Side-chain replacements in a minibinder against a TIGR03067 domain-containing protein

The target is a TIGR03067 domain-containing protein from Planctomycetaceae.

Target sequence: MRFGIAMSLAVSMLMGAGAPENDAAPTCGTLNGVWRLSSGEADGKALSKSEMKDAKLVIKGDQYRVTLPEMGTFTGTQILDATQAPKTIDITDATGPHKGKTSLGLYEHKGNEFRVVFAPAGEPRPTSFKPQPESGQWMHVWKRVQE

Starting binder sequence: SEEEHEARVEEARGELIAAIRMHGFIARQFERMLRRQGDEVTAEDIRNNLDHLEQMRERIGRRAEALIEALEQ

The predicted pose of the binder on its target:
Amino acid sequence: MRFGIAMSLAVSMLMGAGAPENDAAPTCGTLNGVWRLSSGEADGKALSKSEMKDAKLVIKGDQYRVTLPEMGTFTGTQILDATQAPKTIDITDATGPHKGKTSLGLYEHKGNEFRVVFAPAGEPRPTSFKPQPESGQWMHVWKRVQE
Amino acid sequence: SEEEHEARVEEARGELIAAIRMHGFIARQFERMLRRQGDEVTAEDIRNNLDHLEQMRERIGRRAEALIEALEQ
């Protein structure tokens, strides 16, 4: 097993205030690693088990690779701002139908859980983690895979 | 057994419904791009979206074949 790690996120969080509180001193609240999809919502409806099956997200620094079995594999870069409330995330796809376009979102990272909501490219950033009706927004909750 | 058969059919049905739903979401995102980004939409954007829709259509076909196969067992 191998994880690629880039540290841009951890630096931003450290500059923004206190580190995540936990008993493991060398453990930082970073998004680097492998994640599985545990829940989500799109088009005003919760994602079904079939829609989430085998979904996988790998984050390495500012780079992401997400595989959604029903939609394909997408790669790109992310920019986080942990100084905002809620914290913000901007993703720019390197591949796929939205190549070169930036989607604006919010994120929350608590331990082994990573929640995001995004608006389609060209639309305003979401203001909550609940996708608005007919907005094209989507929300995912990712859980960290140990390994 | 009859229970195992029903489980396979229900799983195949769920997977087909999921593929259809995701194809619909992708189509609506493409429509939204065209309506909202108008003058900034490029030929490359259109080709990329059509390629994605075709991939989703092919997935629907495979899931439908799987359901048909399960029903015919």

All structures and effects on binding described here are computed predictions, not measurements.

The starting binder is the initial template. Mutant 1, p.Phe25Met/p.Arg28Gln, alters two residues of its first helix: Phe25, which lies against target Ala42, Asp43 and Met71, and Arg28, which forms a salt bridge with Asp43. The mutant ranks worse than the template. No reliable binding arrangement emerges. Losing the rigid ring, the charge pair or both could be responsible.

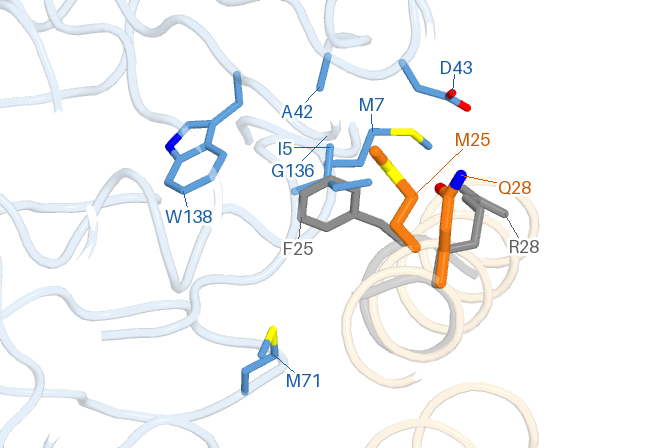
Binder p.Phe25Met/p.Arg28Gln near target Ala42, Asp43 and Met71, with old side chains gray, new ones orange and target residues blue. These views use one predicted model apiece and draw its polar contacts as dashes; some don't hold up in repeat predictions, and the text doesn't count them.

Mutant 2, p.Phe25Asp/p.Glu44Gln, replaces the same ring together with Glu44, a second-helix residue paired with target Lys99. The combination is predicted to be severely damaging. The binder's position becomes uncertain. An aspartate would put negative charge on a largely nonpolar patch beside target Asp43, a plausible cause, although this mutant alone cannot separate the two replacements.

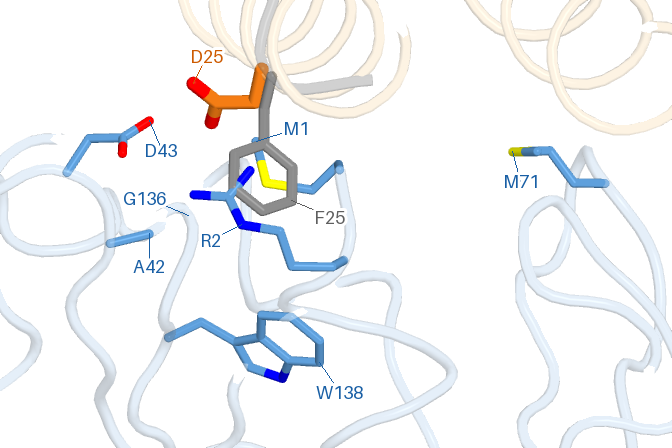
Binder p.Phe25Asp with target Ala42, Asp43, Met71 and Trp138.

In mutant 3, p.Ala18Glu/p.Asp45Pro, the binder gives up Ala18, which sits against target Ser50, Glu51 and Glu70, and Asp45, the salt-bridge partner of target Lys101. Affinity is expected to fall sharply. The complex cannot be modelled with confidence, and either change could explain this: glutamate may be crowded and repelled by the target's two acids, while proline removes a charge pair and may disrupt the second helix.

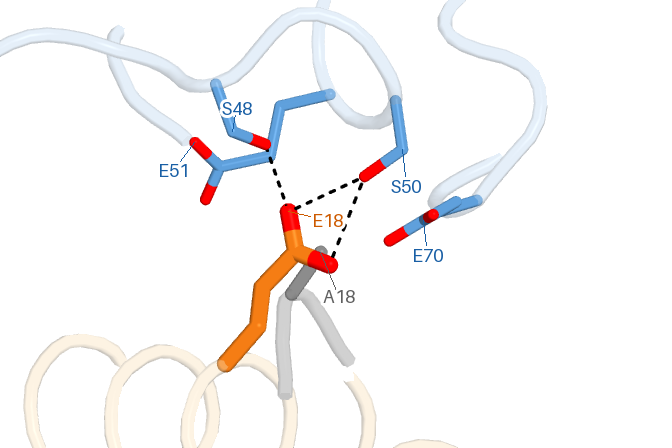
Binder p.Ala18Glu with target Ser50, Glu51 and Glu70.

Mutant 4, p.Phe25Leu/p.Glu44Gln, again changes the binder residues that meet the target's Ala42 patch and Lys99. It is predicted to be tolerated, ranking level with the template, which is kept. Leu25 still touches Ala42 and Asp43 but not Met71, Gln44 has no lasting partner, and binder Arg32 gains contact with target Gly136. The Lys99 salt bridge thus appears dispensable. Because mutant 2 differs only at position 25, its decline can be assigned to aspartate in a site that accepts leucine.

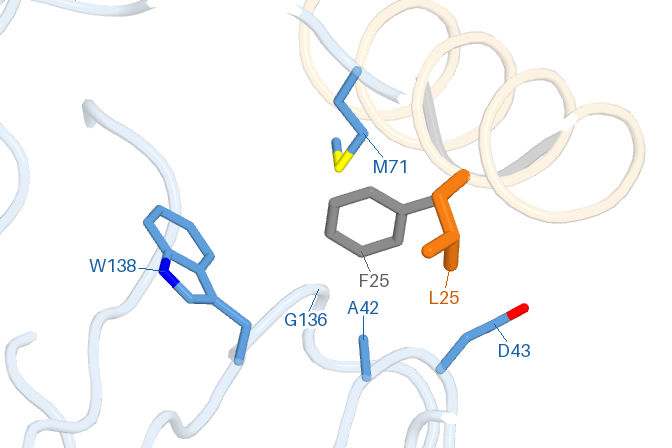
Binder p.Phe25Leu with target Ala42, Asp43 and Met71.

Mutant 5, p.Gln29Glu/p.Gln37Met, replaces two hydrogen-bonding glutamines in the first helix. Gln29 bonds to the backbone of target Gly136, and Gln37 to target Lys101 and the backbone of Ala121. The pair is expected to reduce affinity. It yields no dependable model of the complex. Neither new side chain can normally donate a hydrogen bond to a backbone carbonyl, so either may be at fault.

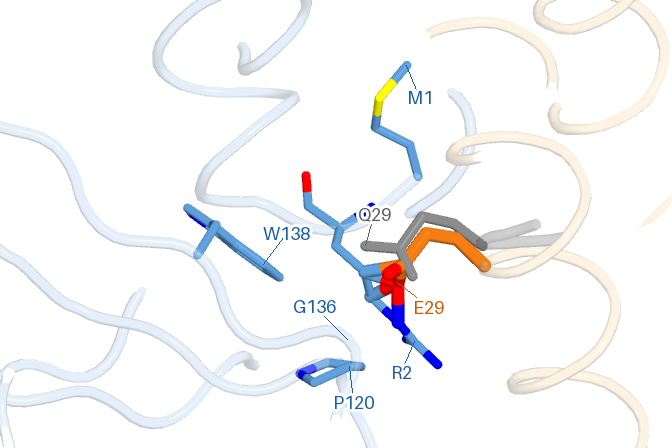
Binder p.Gln29Glu with target Pro120, Gly136 and Trp138.

Mutant 6, p.Asn49Gln/p.Arg59Lys, concerns the second helix, where Asn49 touches target Pro97 and bonds to its backbone, and Arg59 bonds to the backbone of target Pro69 while resting against Glu70. The ranking is essentially unchanged, and the template stays. Both backbone hydrogen bonds survive, probably because the new side chains are also donors. The accompanying nonpolar contacts lapse, as do those of binder Ala18 with target Ser50 and the bonds from binder Arg21 to target Ala42 and Lys45, at little apparent cost.

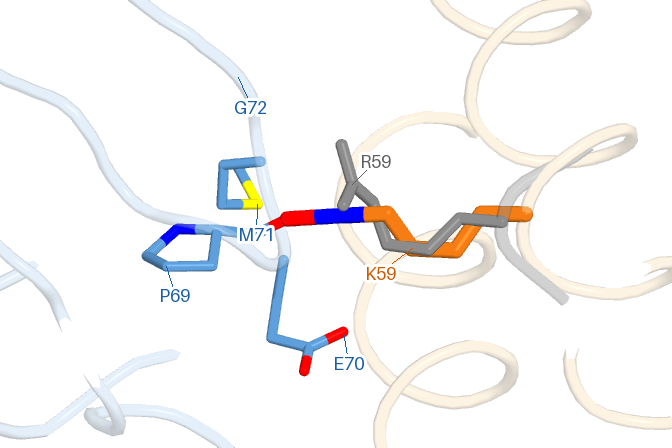
Binder p.Arg59Lys with target Pro69, Glu70 and Met71.

Mutant 7, p.Glu6Arg, reverses a charge early in the first helix, where Glu6 makes no persistent contact with the target. The replacement is predicted to be highly advantageous, and this mutant becomes the template. Arg6 does not engage the target either, and binder Met56 loses its contact with target Glu70. The contacts do not explain the gain; an effect on the binder's fold or overall charge is possible.

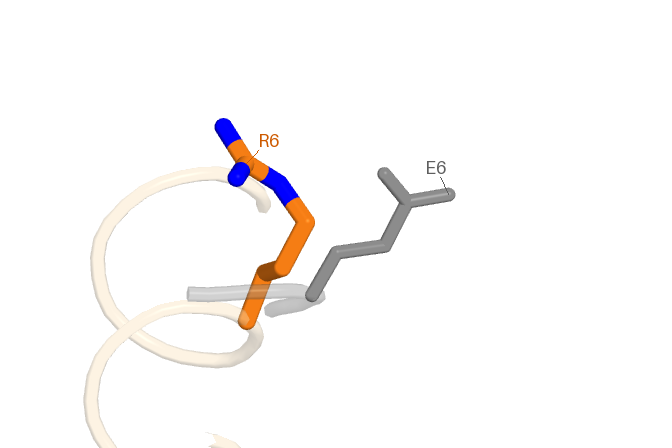
Binder p.Glu6Arg, with no target residue near enough to be drawn.

Mutant 8, p.Asn48Ser/p.Leu50Ala, shortens two side chains in the second helix. Asn48 rests on target Pro97, whereas Leu50 has no regular target partner. This mutant ranks far below the template. Its placement on the target is unresolved. Serine may be too short to cover Pro97, or Leu50 may help hold the binder's helices together.

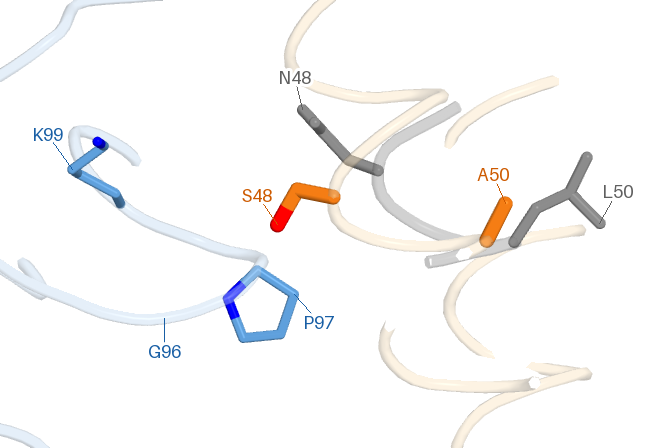
Binder p.Asn48Ser/p.Leu50Ala with target Gly96, Pro97 and Lys99.

Mutant 9, p.Met22Trp/p.Gln37His, introduces two rings into the first helix. In the template, Met22 contacts target Glu51, Glu70 and Met71, and Gln37 bonds to the backbone of target Ala121. Together the replacements are expected to enhance affinity, and both are carried forward. Trp22 keeps the methionine's partners, reaches Leu47 and Leu68, and bonds to the backbone of Glu51. His37 lies against Gly122 and bonds to Glu123. Binder Ala19 now touches target Glu70, while binder Phe25 leaves Asp43. The indole probably fills a hydrophobic hollow more completely, but the histidine may contribute as well.

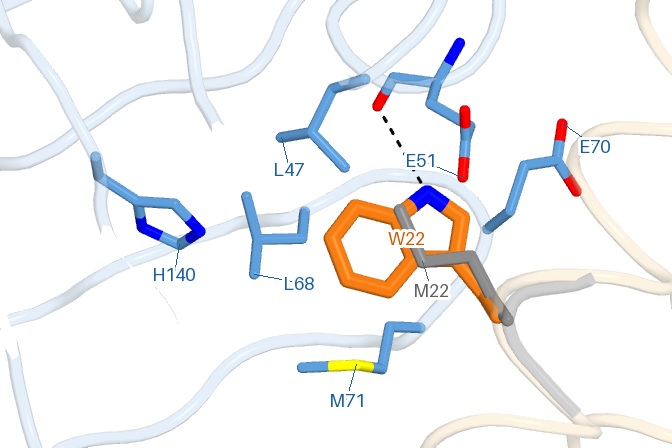
Binder p.Met22Trp with target Leu47, Glu51, Leu68, Glu70 and Met71.

In mutant 10, p.Ala18Asp/p.Phe25Asn, polar residues replace Ala18, which touches target Ser50 and Glu51, and Phe25, now against target Ala42 and Trp138. A large loss of affinity is predicted. No trustworthy complex is obtained. As in mutants 2 and 3, a polar group at position 25 or an acid near Glu51 is a likely liability, though their shares are unknown.

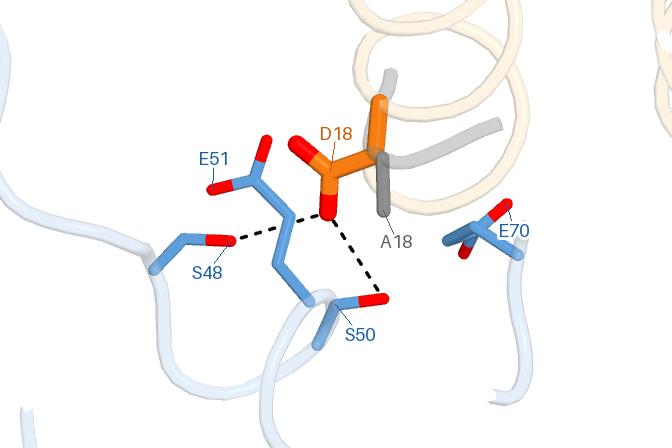
Binder p.Ala18Asp with target Ser50, Glu51 and Glu70.

Mutant 11, p.Ala19Glu, changes only the first-helix alanine that touches target Glu70. It ranks much worse than the template. Glu19 stays against Glu70, bringing like charges together. Binder Arg63 loses its salt bridge to Glu70, and binder Arg59 moves its hydrogen bond from the Pro69 backbone to that of Glu70. The larger side chain seems to disturb a closely fitted site, with repulsion perhaps adding to the cost.

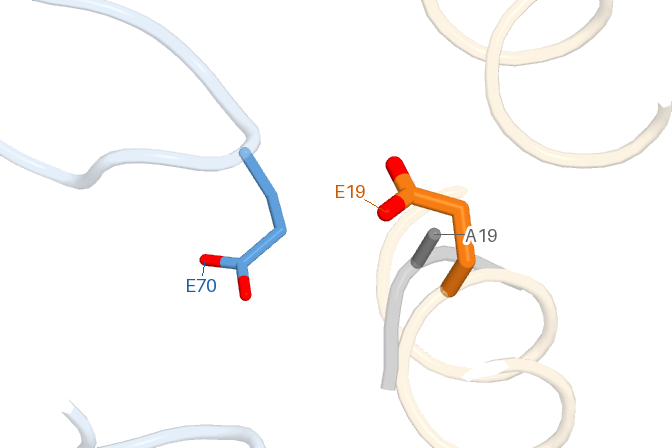
Binder p.Ala19Glu beside target Glu70.

Mutant 12, p.Phe25Lys/p.Glu40Pro, replaces the ring lying on target Ala42 and Trp138, along with Glu40, which has no stable target contact and sits at the end of the first helix. The prediction is strongly damaging. The binder has no well-defined position on the target. Lysine may be costly to bury despite the nearby acids, and proline could separately distort the end of the helix.

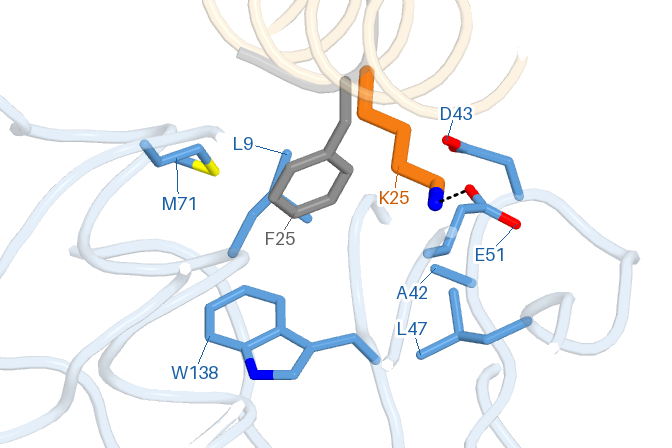
Binder p.Phe25Lys with target Ala42, Asp43, Met71 and Trp138.

Mutant 13, p.Ile26Ala/p.Arg36Thr, trims two first-helix residues: Ile26, in contact with target Met71, and Arg36, which lies along target Glu123 and forms a salt bridge with it. The mutant ranks better and is adopted as the template. Ala26 and Thr36 only graze their respective partners. Binder Arg32 takes over the Glu123 salt bridge and bonds to the backbone of target Ser135, and binder His37 settles against Glu123. Removing bulk may let neighbors fit more closely, although neither replacement can be credited alone.

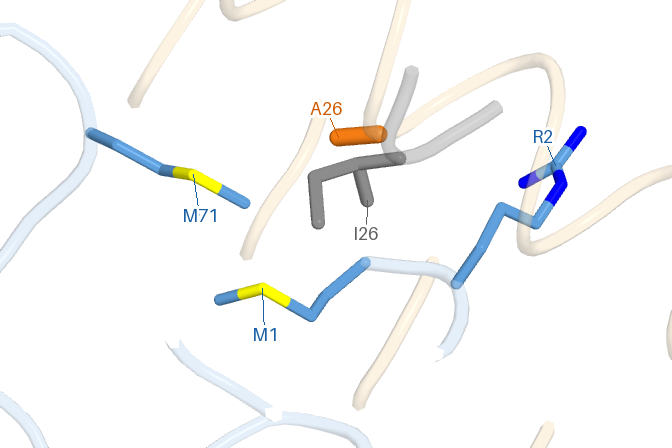
Binder p.Ile26Ala with target Met1, Arg2 and Met71.

Mutant 14, p.Gln29Phe, puts an aromatic ring in place of the binder glutamine that bonds to the backbone of target Gly136. This is expected to reduce affinity greatly. Phe29 contacts target His98, Pro120 and Trp138, but the hydrogen bond is gone. The added nonpolar contact apparently does not compensate, and the ring may be too bulky. A need for a donor here would also fit mutant 5.

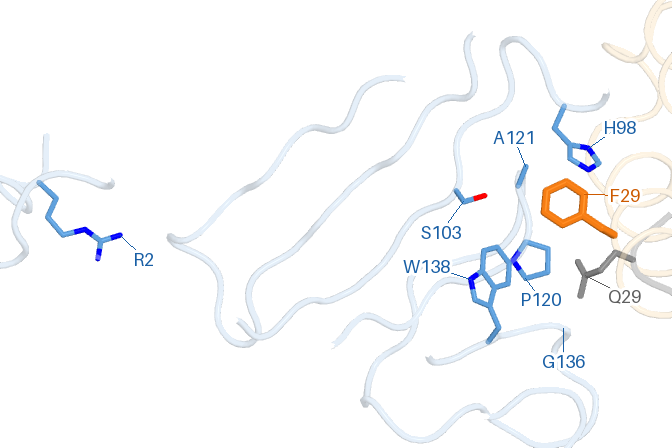
Binder p.Gln29Phe with target His98, Pro120, Gly136 and Trp138.

Mutant 15, p.His37Arg, exchanges the binder histidine that touches target Gly122 and Glu123 and bonds to the latter. The replacement is predicted to be tolerated, with no clear change in rank, so His37 is retained. Arg37 keeps the Gly122 contact and bonds instead to the backbone of Ala121. This target loop seems to accept different hydrogen-bond donors.

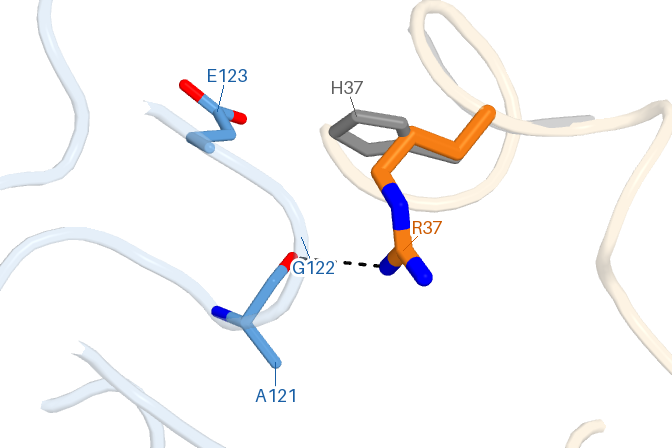
Binder p.His37Arg with target Ala121, Gly122 and Glu123.

Mutant 16, p.Ala19Lys/p.Glu31His, alters two first-helix positions: Ala19, against target Glu70, and Glu31, which has no consistent target contact. It ranks far worse. Lys19 forms a salt bridge with Glu70 and His31 remains unengaged, but the binder shifts. Binder Trp22 gains contacts with target Ala42 and Glu51, and Arg32 with target Pro120. Meanwhile binder Glu11 loses its salt bridge to target Lys53, and Ala18 and Arg21 lose close contact with target Ser50 and Glu51, respectively. With both charges faring badly at position 19, size is the likelier problem, although His31 may contribute.

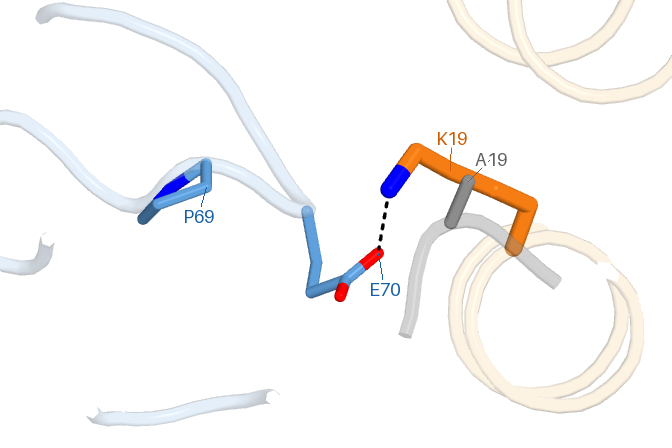
Binder p.Ala19Lys with target Pro69 and Glu70.

The best design overall is mutant 13, which carries p.Glu6Arg/p.Met22Trp/p.Ile26Ala/p.Arg36Thr/p.Gln37His relative to the starting binder. It ranks far better than the start, and its interface is predicted with confidence.

Final binder sequence: SEEEHRARVEEARGELIAAIRWHGFAARQFERMLRTHGDEVTAEDIRNNLDHLEQMRERIGRRAEALIEALEQ

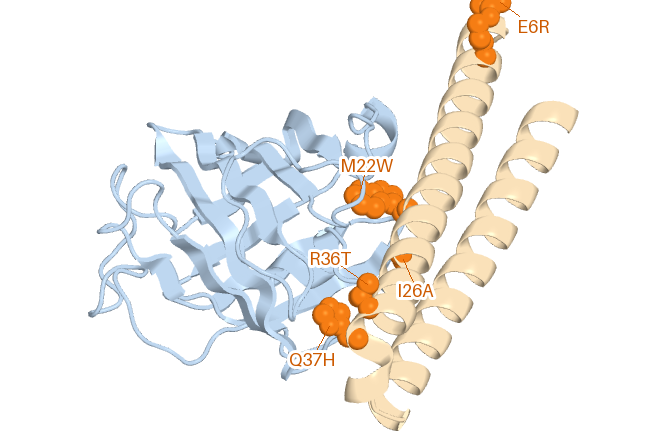
The final complex, with the target pale blue, the binder pale orange and side chains that differ from the start as orange spheres.

The predictions favor a hydrophobic center on the binder's first helix, with Trp22 against target Leu47, Leu68 and Met71, and phenylalanine at position 25 against Ala42, Met71 and Trp138. Leucine at 25 is tolerated in the starting background, whereas every mutant with a polar or charged residue there ranks far worse. Alanine is preferred at 18 and 19, close to target Glu51 and Glu70. Position 29 appears to need a donor such as glutamine for the Gly136 backbone, and 37 accepts histidine or arginine. The smaller Ala26 and Thr36 are favored as a pair, and Arg6 is favored for reasons not evident at the interface.

Around this center, the best model pairs binder Glu11 and Glu15 with target Lys53, Arg21 with Glu51, Arg28 with Asp43, Arg32 with Glu123, Asp45 with Lys101 and Arg63 with Glu70. On the binder's second helix, Asn48, Asn49 and His52 cover target Pro97, His52 and Met56 meet Met71, and Arg59 bonds to the Pro69 backbone. Few of these contacts are examined individually. The predictions argue against long charged side chains at 19, even when a salt bridge results, and against a phenyl ring at 29. Acids at 18, prolines in the helices and joint shortening of Asn48 and Leu50 also look unfavorable, although that evidence comes only from double replacements.